Biochemist: The target is branched-chain amino acid aminotransferase: MSLKNRLQDVLKEGQALTDFEYDEAARHNWPLEGARIKEEARFADVYIERVDKETEEMIQTEASSFLNTPLTYVKKQQKEFIYIESKWFDVVKVDGLAVEWDEVFQTYTVLFGLKRPKKDTGILKEMLSPFNGAQLQFNGQDGLFDVNLQLLELDDIQEDTPFIDVISAMYRYLFHLIMQLEMNDSKNGSNS

The starting minibinder is: EEEEENANGISTREERRAKIARLRWPAPTDDLVIFGSGGDSLLFYILYIIRYIIRVTRRLRAQ

A model of the two together, with the target as the first chain:
Amino acid sequence: MSLKNRLQDVLKEGQALTDFEYDEAARHNWPLEGARIKEEARFADVYIERVDKETEEMIQTEASSFLNTPLTYVKKQQKEFIYIESKWFDVVKVDGLAVEWDEVFQTYTVLFGLKRPKKDTGILKEMLSPFNGAQLQFNGQDGLFDVNLQLLELDDIQEDTPFIDVISAMYRYLFHLIMQLEMNDSKNGSNS
Amino acid sequence: EEEEENANGISTREERRAKIARLRWPAPTDDLVIFGSGGDSLLFYILYIIRYIIRVTRRLRAQ
């Protein structure tokens, strides 16, 4: 339904897919062909902002070289969190990523909005239940889910993981999440 | 107003501030679900409440 078409649109606009995206398309018999890009290059142009936790105001935007910084940055700089935004998050229906060290939970936390309808609550509960400390809440005012995850619950992420690899790992996780939700739509397509 | 350059046409400054404010540990509602093994869900819910109170307190001090 939408994920296959969104990948097709990327190619129609003259842009490349990652090896991960081509592999996933092949696994699902989606005949996609076109240019290839490494994940590091795909996400090198993300918008990066350091944000003050107390005021929630911008401290500074950061250039792409900041993506080489390890995740532990937010634990060492606990007065800040990192906000990340990319047009590529539209492919996975996510509005942006906030990354912080949470002093109460004592975890590296990623916070994001998932642009899916409230009727997905049941399947999202199933998909998130394996992730200790995951948090899910539908935001009726904005029509999306507020989702919080503990980053170290993902297999590919450790404290020394640079932000470029944190973003890539999150994208791959979210890609599988949105794919599963959209497959569920196909089964229940008469239900909207 | 001079906006910072946005190479990929992402959010306006105002849209970005709104997203950031929403993401900062929103007030818990009846819809909040927190996952934890072995009954940890209640502990994590209490921790969320504490986290939210800290956010509210910091916002008041920043005013």
């Amino acid at each position: 339904m939408s994920l296959k078409n969104r990948l097709q649109d990327v190619l129609k606009e003259g842009q490349a897919l990652t090896d991960f995206e081509y592999d996933e398309a092949a696994r699902h018999n989606w005949p996609l062909e076109g240019a290839r890009i490494k994940e590091e290059a795909r996400f090198a142009d993300v918008y990066i902002e350091r944000v003050d936790k107390e005021t929630e105001e911008m401290i500074q935007t950061e250039a792409s070289s900041f993506l080489n910084t390890p995740l532990t940055y937010v634990k060492k700089q606990q007065k800040e969190f990192i906000y990340i935004e990319s047009k590529w998050f539209d492919v996975v229906k996510v509005d942006g990523l906030a990354v912080e060290w949470d002093e109460v939970f004592q975890t590296y936390t990623v916070l994001f909005g998932l642009k899916r309808p409230k009727k997905d609550t049941g399947i999202l509960k199933e998909m998130l239940s394996p992730f200790n400390g995951a948090q899910l809440q539908f935001n009726g005012q904005d029509g999306l889910f507020d989702v919080n995850l503990q980053l170290l619950e993902l297999d590919d992420i450790q404290e020394d993981t640079p932000f470029i690899d944190v973003i890539s790992a999150m994208y791959r996780y979210l890609f599988h999440l949105i794919m599963q939700l959209e497959m569920n739509d196909s089964k229940n397509g008469s239900n909207s | 107003e001079e906006e910072e350059e946005n190479a990929n046409g992402i959010s306006t400054r105002e849209e970005r501030r709104a997203k950031i404010a929403r993401l900062r540990w929103p007030a818990p509602t009846d819809d909040l679900v927190i996952f934890g093994s072995g009954g940890d869900s209640l502990l994590f819910y209490i921790l969320y409440i504490i986290r939210y109170i800290i956010r509210v307190t910091r916002r008041l001090r920043a005013q």

Structural biologist: All structures and binding outcomes here are computed predictions, not measurements.

Biochemist: Could Thr29Ser in the binder strengthen binding?

Structural biologist: No, predicted binding stays level. In this loop, serine keeps threonine's side-chain hydrogen bond to the target's Gln137 but loses the backbone bond and close fit. The starting design remains the running best.

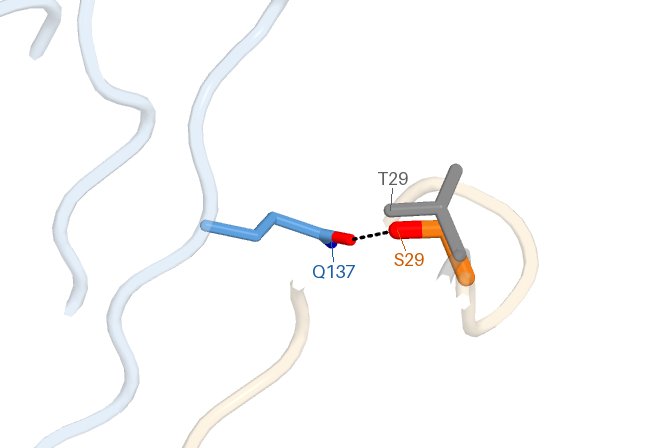
Thr29Ser beside the target's Gln137, with the old side chain gray, the new one orange and target residues blue. In every panel, a dashed line is a polar contact in that particular model; the text follows the consensus of the predictions, so the two can differ.

Biochemist: Does Arg59Val make a better or worse binder?

Structural biologist: Neither; the prediction is comparable, so it is not kept. Arginine, in the binder's second helix, rests against the target's Glu56, while valine only grazes Glu54 and Glu56. That contact seems dispensable.

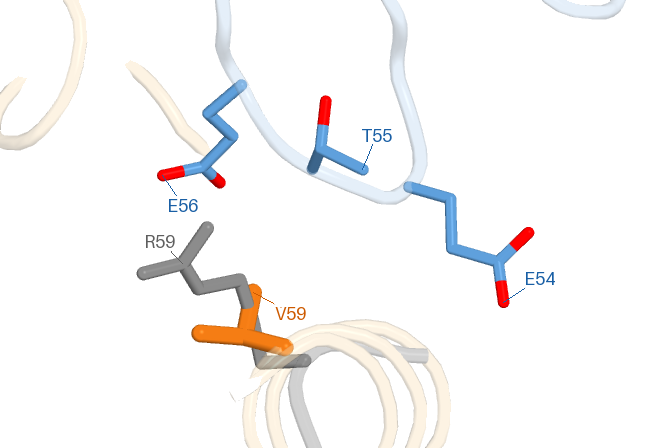
Arg59Val near the target's Glu54, Thr55 and Glu56.

Biochemist: Is the binder improved by Asp31Tyr?

Structural biologist: It appears not; predicted binding hardly changes. This loop residue trades a salt bridge to the target's Lys118 for a hydrogen bond to Thr121 and contact with Phe138, perhaps an even exchange. Aspartate stays.

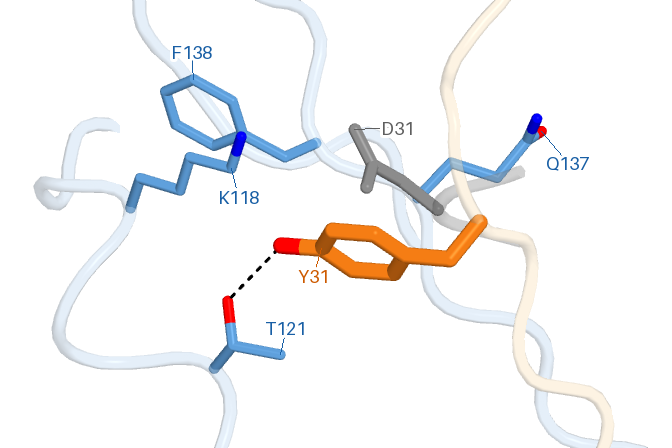
Asp31Tyr with the target's Lys118, Thr121 and Phe138.

Biochemist: Is Lys19Glu worse than the running best?

Structural biologist: Yes, it is predicted to be worse and is dropped. Lysine, in the binder's first helix, pairs with the target's Glu85 and touches Asp95. Glutamate loses both and sits near Asp142, where the like charges probably repel.

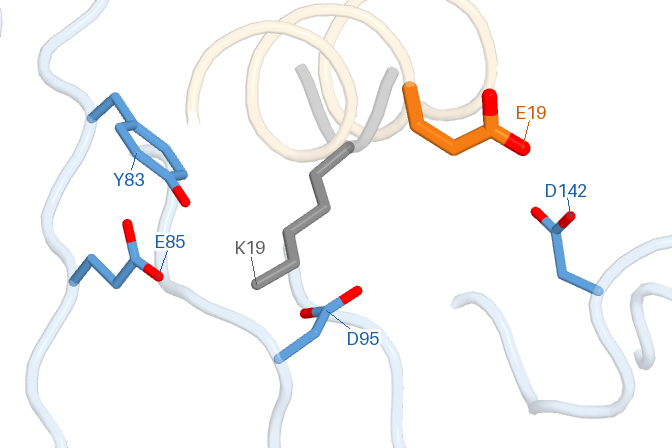
Lys19Glu among the target's Glu85, Asp95 and Asp142.

Biochemist: Could Leu23Arg boost binding?

Structural biologist: Yes, predicted binding improves, making this the running best. Leucine, in the first helix, lies against the target's Tyr83 and Phe112. Arginine touches Leu111 and Phe112 and forms salt bridges with Asp95 and Asp146. Its long chain and charged tip plausibly suit a greasy patch bordered by acids.

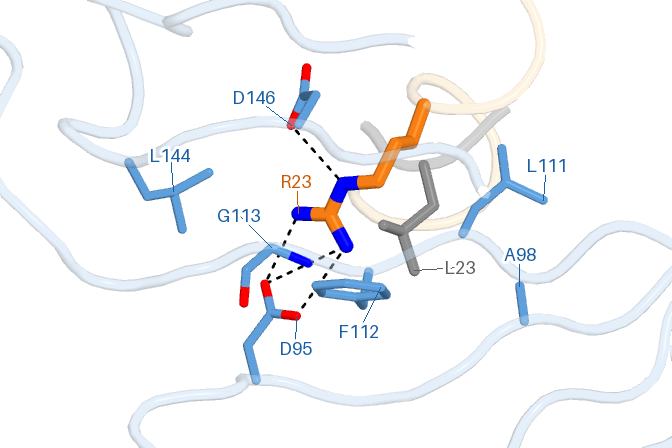
Leu23Arg with the target's Asp95, Leu111, Phe112 and Asp146.

Biochemist: Does Ser11Thr help or hurt?

Structural biologist: Neither, by prediction, so serine stays. In the current design, this loop position makes no lasting target contact with either residue.

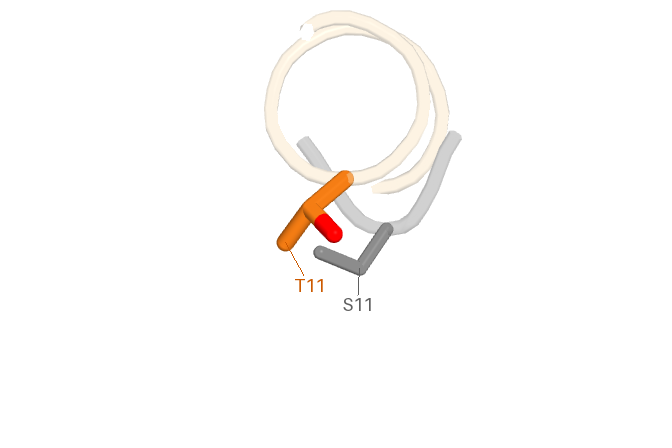
Ser11Thr, with no target residue close enough to draw.

Biochemist: Is Arg13Glu an improvement?

Structural biologist: It appears not; predicted binding worsens, and arginine stays. From the first helix, it hydrogen-bonds to the target's Tyr47 and pairs with Glu85. Glutamate holds neither, and its charge is probably unwelcome beside this acidic surface.

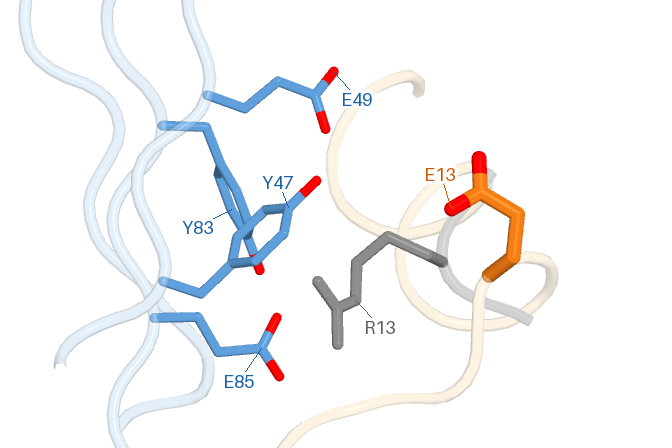
Arg13Glu near the target's Tyr47, Glu49 and Glu85.

Biochemist: Does Arg13Leu/Tyr48His/Arg51Ser bind worse than the running best?

Structural biologist: Yes, far worse in the prediction, so it is discarded. Leu13 loses the target's Tyr47 and Glu85. In the second helix, His48 hydrogen-bonds to the target's Gln135 where tyrosine leaned on it. Ser51 still touches Val104 but gives up arginine's salt bridge to Asp102 and its contacts with Phe105 and Gln135. The blame cannot be divided among them.

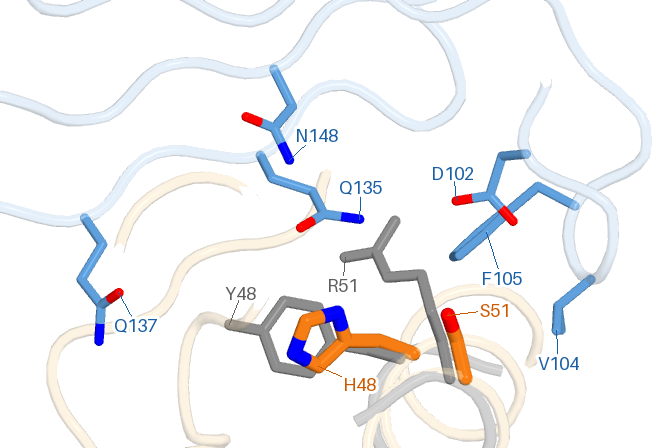
Arg51Ser and Tyr48His with the target's Asp102, Val104, Phe105 and Gln135.

Biochemist: Could Trp25Lys tighten binding?

Structural biologist: Yes, the prediction improves, and this becomes the running best. At the end of the first helix, tryptophan's hydrogen bond to the target's Glu56 becomes a salt bridge. A flexible cation may suit that acidic loop better than a bulky ring.

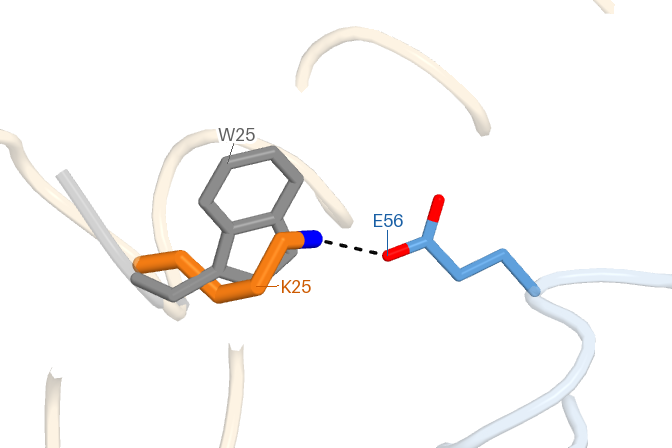
Trp25Lys beside the target's Glu56.

Biochemist: Is Arg13Gly/Phe35Leu/Ala62Ile better or worse?

Structural biologist: Neither; it is predicted to be comparable and is not adopted. Gly13 loses arginine's contacts. Leu35, in the binder's strand, touches less of the target than phenylalanine but retains Leu128 and the backbone bonds to Gly133 and Ala134. Ile62, in the second helix, keeps the target's Glu54 and loses Thr55. So Arg13 looks replaceable here, hinting that glutamate's charge contributed to the earlier setback.

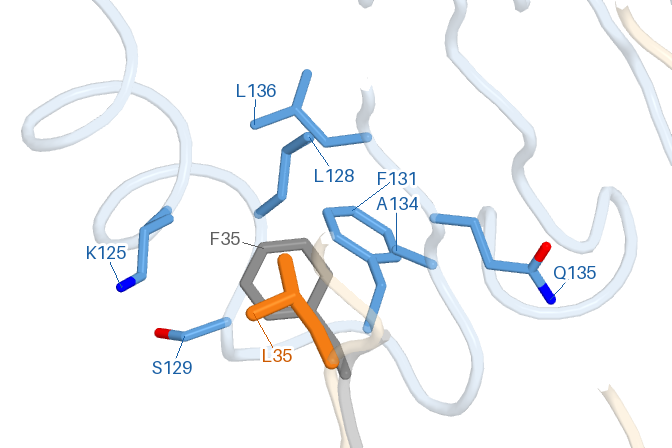
Phe35Leu with the target's Lys125, Leu128, Ser129 and Ala134.

Biochemist: Is the binder improved by Arg23Glu/Phe44Met/Arg59Lys?

Structural biologist: No, predicted binding falls sharply, and the edits are dropped. Glu23 hydrogen-bonds to the target's Asn139 but exchanges arginine's salt bridges for like charges at Asp142 and Asp146. Met44, in the second helix, keeps the target's Phe105 but loses Asn132 and Gly133. Lys59 still pairs with Glu56. The charge reversal is a plausible cause, though it is not isolated.

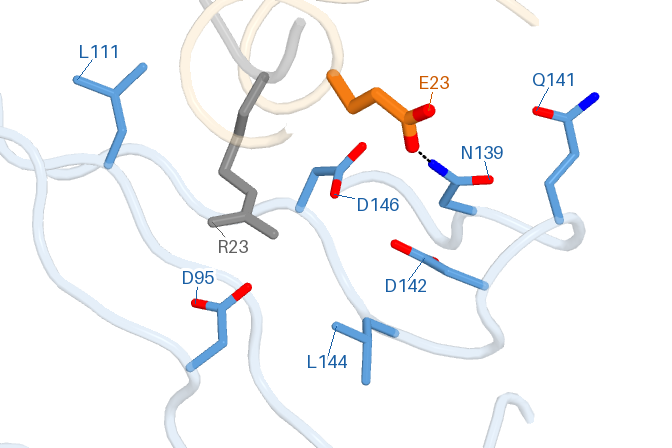
Arg23Glu among the target's Asp95, Asn139, Asp142 and Asp146.

Biochemist: Is Ile34Arg worse than the running best?

Structural biologist: Yes, it is predicted to be far worse, so isoleucine stays. Both residues touch the target's Gln135, and the binder's Asp31 loses its salt bridge to Lys118, but the contacts hardly explain so large a drop. Perhaps branched, hydrophobic isoleucine steadies the binder's strand.

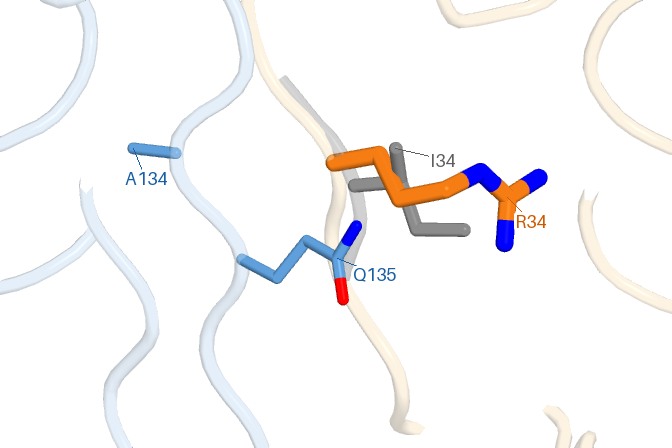
Ile34Arg beside the target's Ala134 and Gln135.

Biochemist: Could Arg23Leu/Ala27Glu/Phe44Tyr boost binding?

Structural biologist: No, predicted binding weakens, and none is kept. Leu23 keeps hydrophobic contacts but forfeits the salt bridges to the target's Asp95 and Asp146. Loop residue Glu27 loses alanine's backbone bond to the target's Gln137, while Tyr44 adds a hydrogen bond to Asn132. The result fits the earlier preference for Arg23 without isolating it.

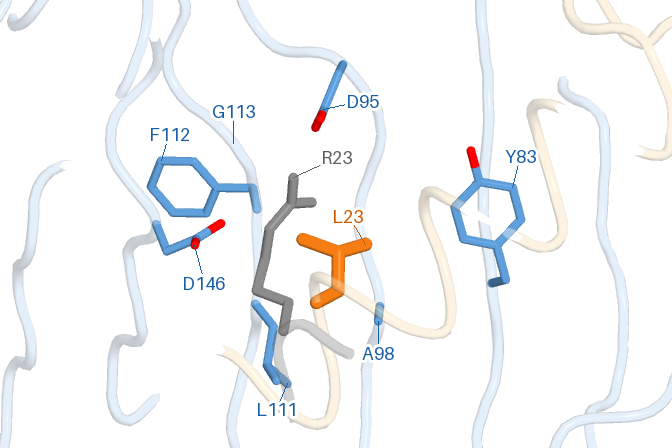
Arg23Leu with the target's Tyr83, Asp95, Phe112 and Asp146.

Biochemist: Does Arg23Leu/Tyr48His/Ile54Val make a better or worse binder?

Structural biologist: A far worse one, by prediction, so it is set aside. Leu23 again lacks the salt bridges. Binder positions 48 and 54, in the second helix, only brush the target before and after, so contacts leave the size of the drop unexplained. Tyr48His features in an earlier large loss too, but never appears alone.

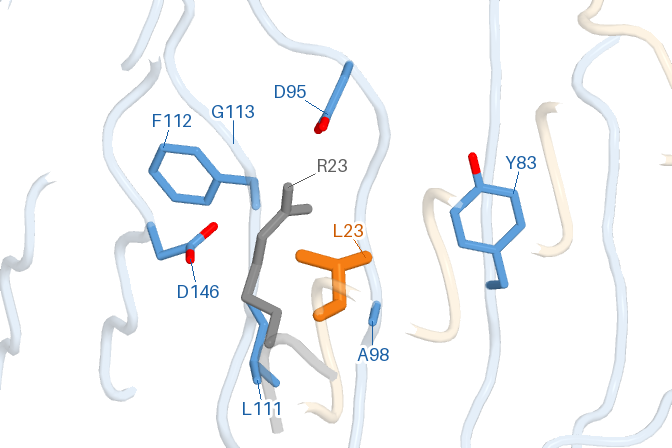
Arg23Leu near the target's Asp95, Leu111, Phe112 and Asp146.

Biochemist: Is Ile20Ala/Pro26Gln/Thr29Ser an improvement?

Structural biologist: It appears so; predicted binding rises, and this becomes the running best. Ala20, in the first helix, keeps the target's Tyr83 but loses Phe81. Loop residue Gln26, like proline, makes only glancing contact. Ser29 adds a backbone hydrogen bond to the target's Gln137. Thr29Ser alone was neutral in an earlier design, so no single edit can take the credit.

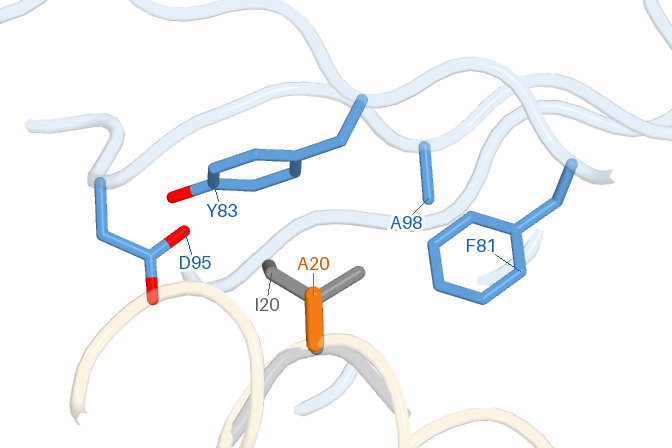
Ile20Ala near the target's Phe81 and Tyr83.

Biochemist: Is Arg17Lys worse than the running best?

Structural biologist: No, the predictions are comparable, and arginine stays. Lysine, in the first helix, preserves the salt bridge to the target's Glu49 while trading Val51 and Met58 for Tyr83. Either positive residue seems to serve.

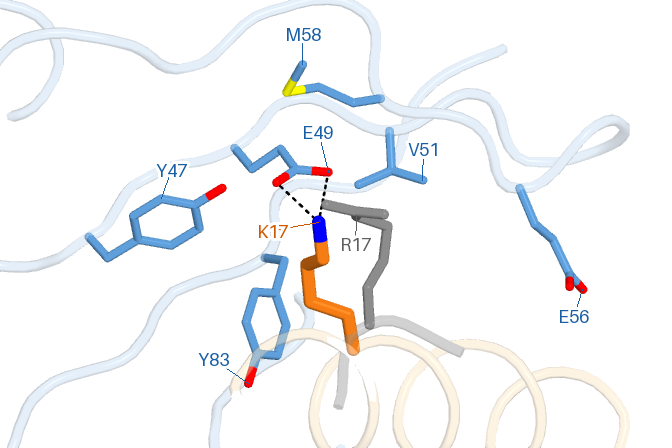
Arg17Lys with the target's Glu49, Val51, Met58 and Tyr83.

Biochemist: Which design is best overall?

Structural biologist: The one carrying Ile20Ala/Leu23Arg/Trp25Lys/Pro26Gln/Thr29Ser. It is predicted to bind far better than the start, with a confidently modelled interface. Its sequence is: EEEEENANGISTREERRAKAARRRKQAPSDDLVIFGSGGDSLLFYILYIIRYIIRVTRRLRAQ

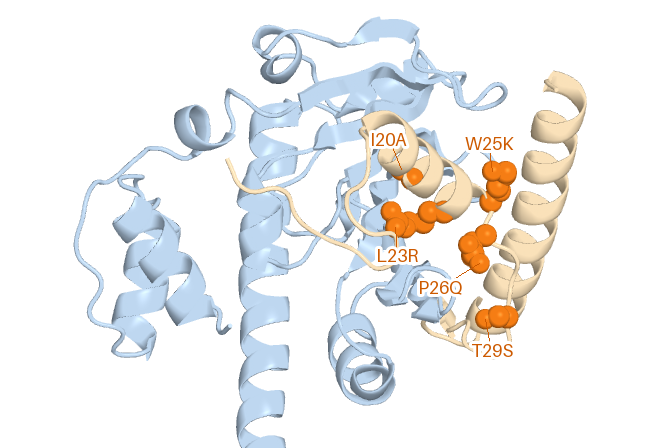
The final complex, with the target pale blue, the binder pale orange and the changed side chains as orange spheres.

Biochemist: What does this target want from a binder?

Structural biologist: The predictions favor positive side chains along the first helix, facing the target's acids. The clearest cases are Arg23, reaching the target's Asp95 and Asp146 past Leu111 and Phe112, and Lys25, pairing with Glu56. Binder position 17 takes arginine or lysine, and position 20 can be small.

They also favor keeping the binder's strand, with Ile34 between hydrophobic residues at 33 and 35, paired with the target's backbone from Gly133 to Leu136. The preceding loop hydrogen-bonds to the target's Gln137. In the second helix, Phe44, Leu47 and Arg51 cover the target's Val104 and Phe105, with Arg51 also pairing with Asp102, though their individual worth is untested.

The predictions argue against glutamate at binder positions 13 and 19, and probably 23, against returning to leucine at 23, and against arginine at 34.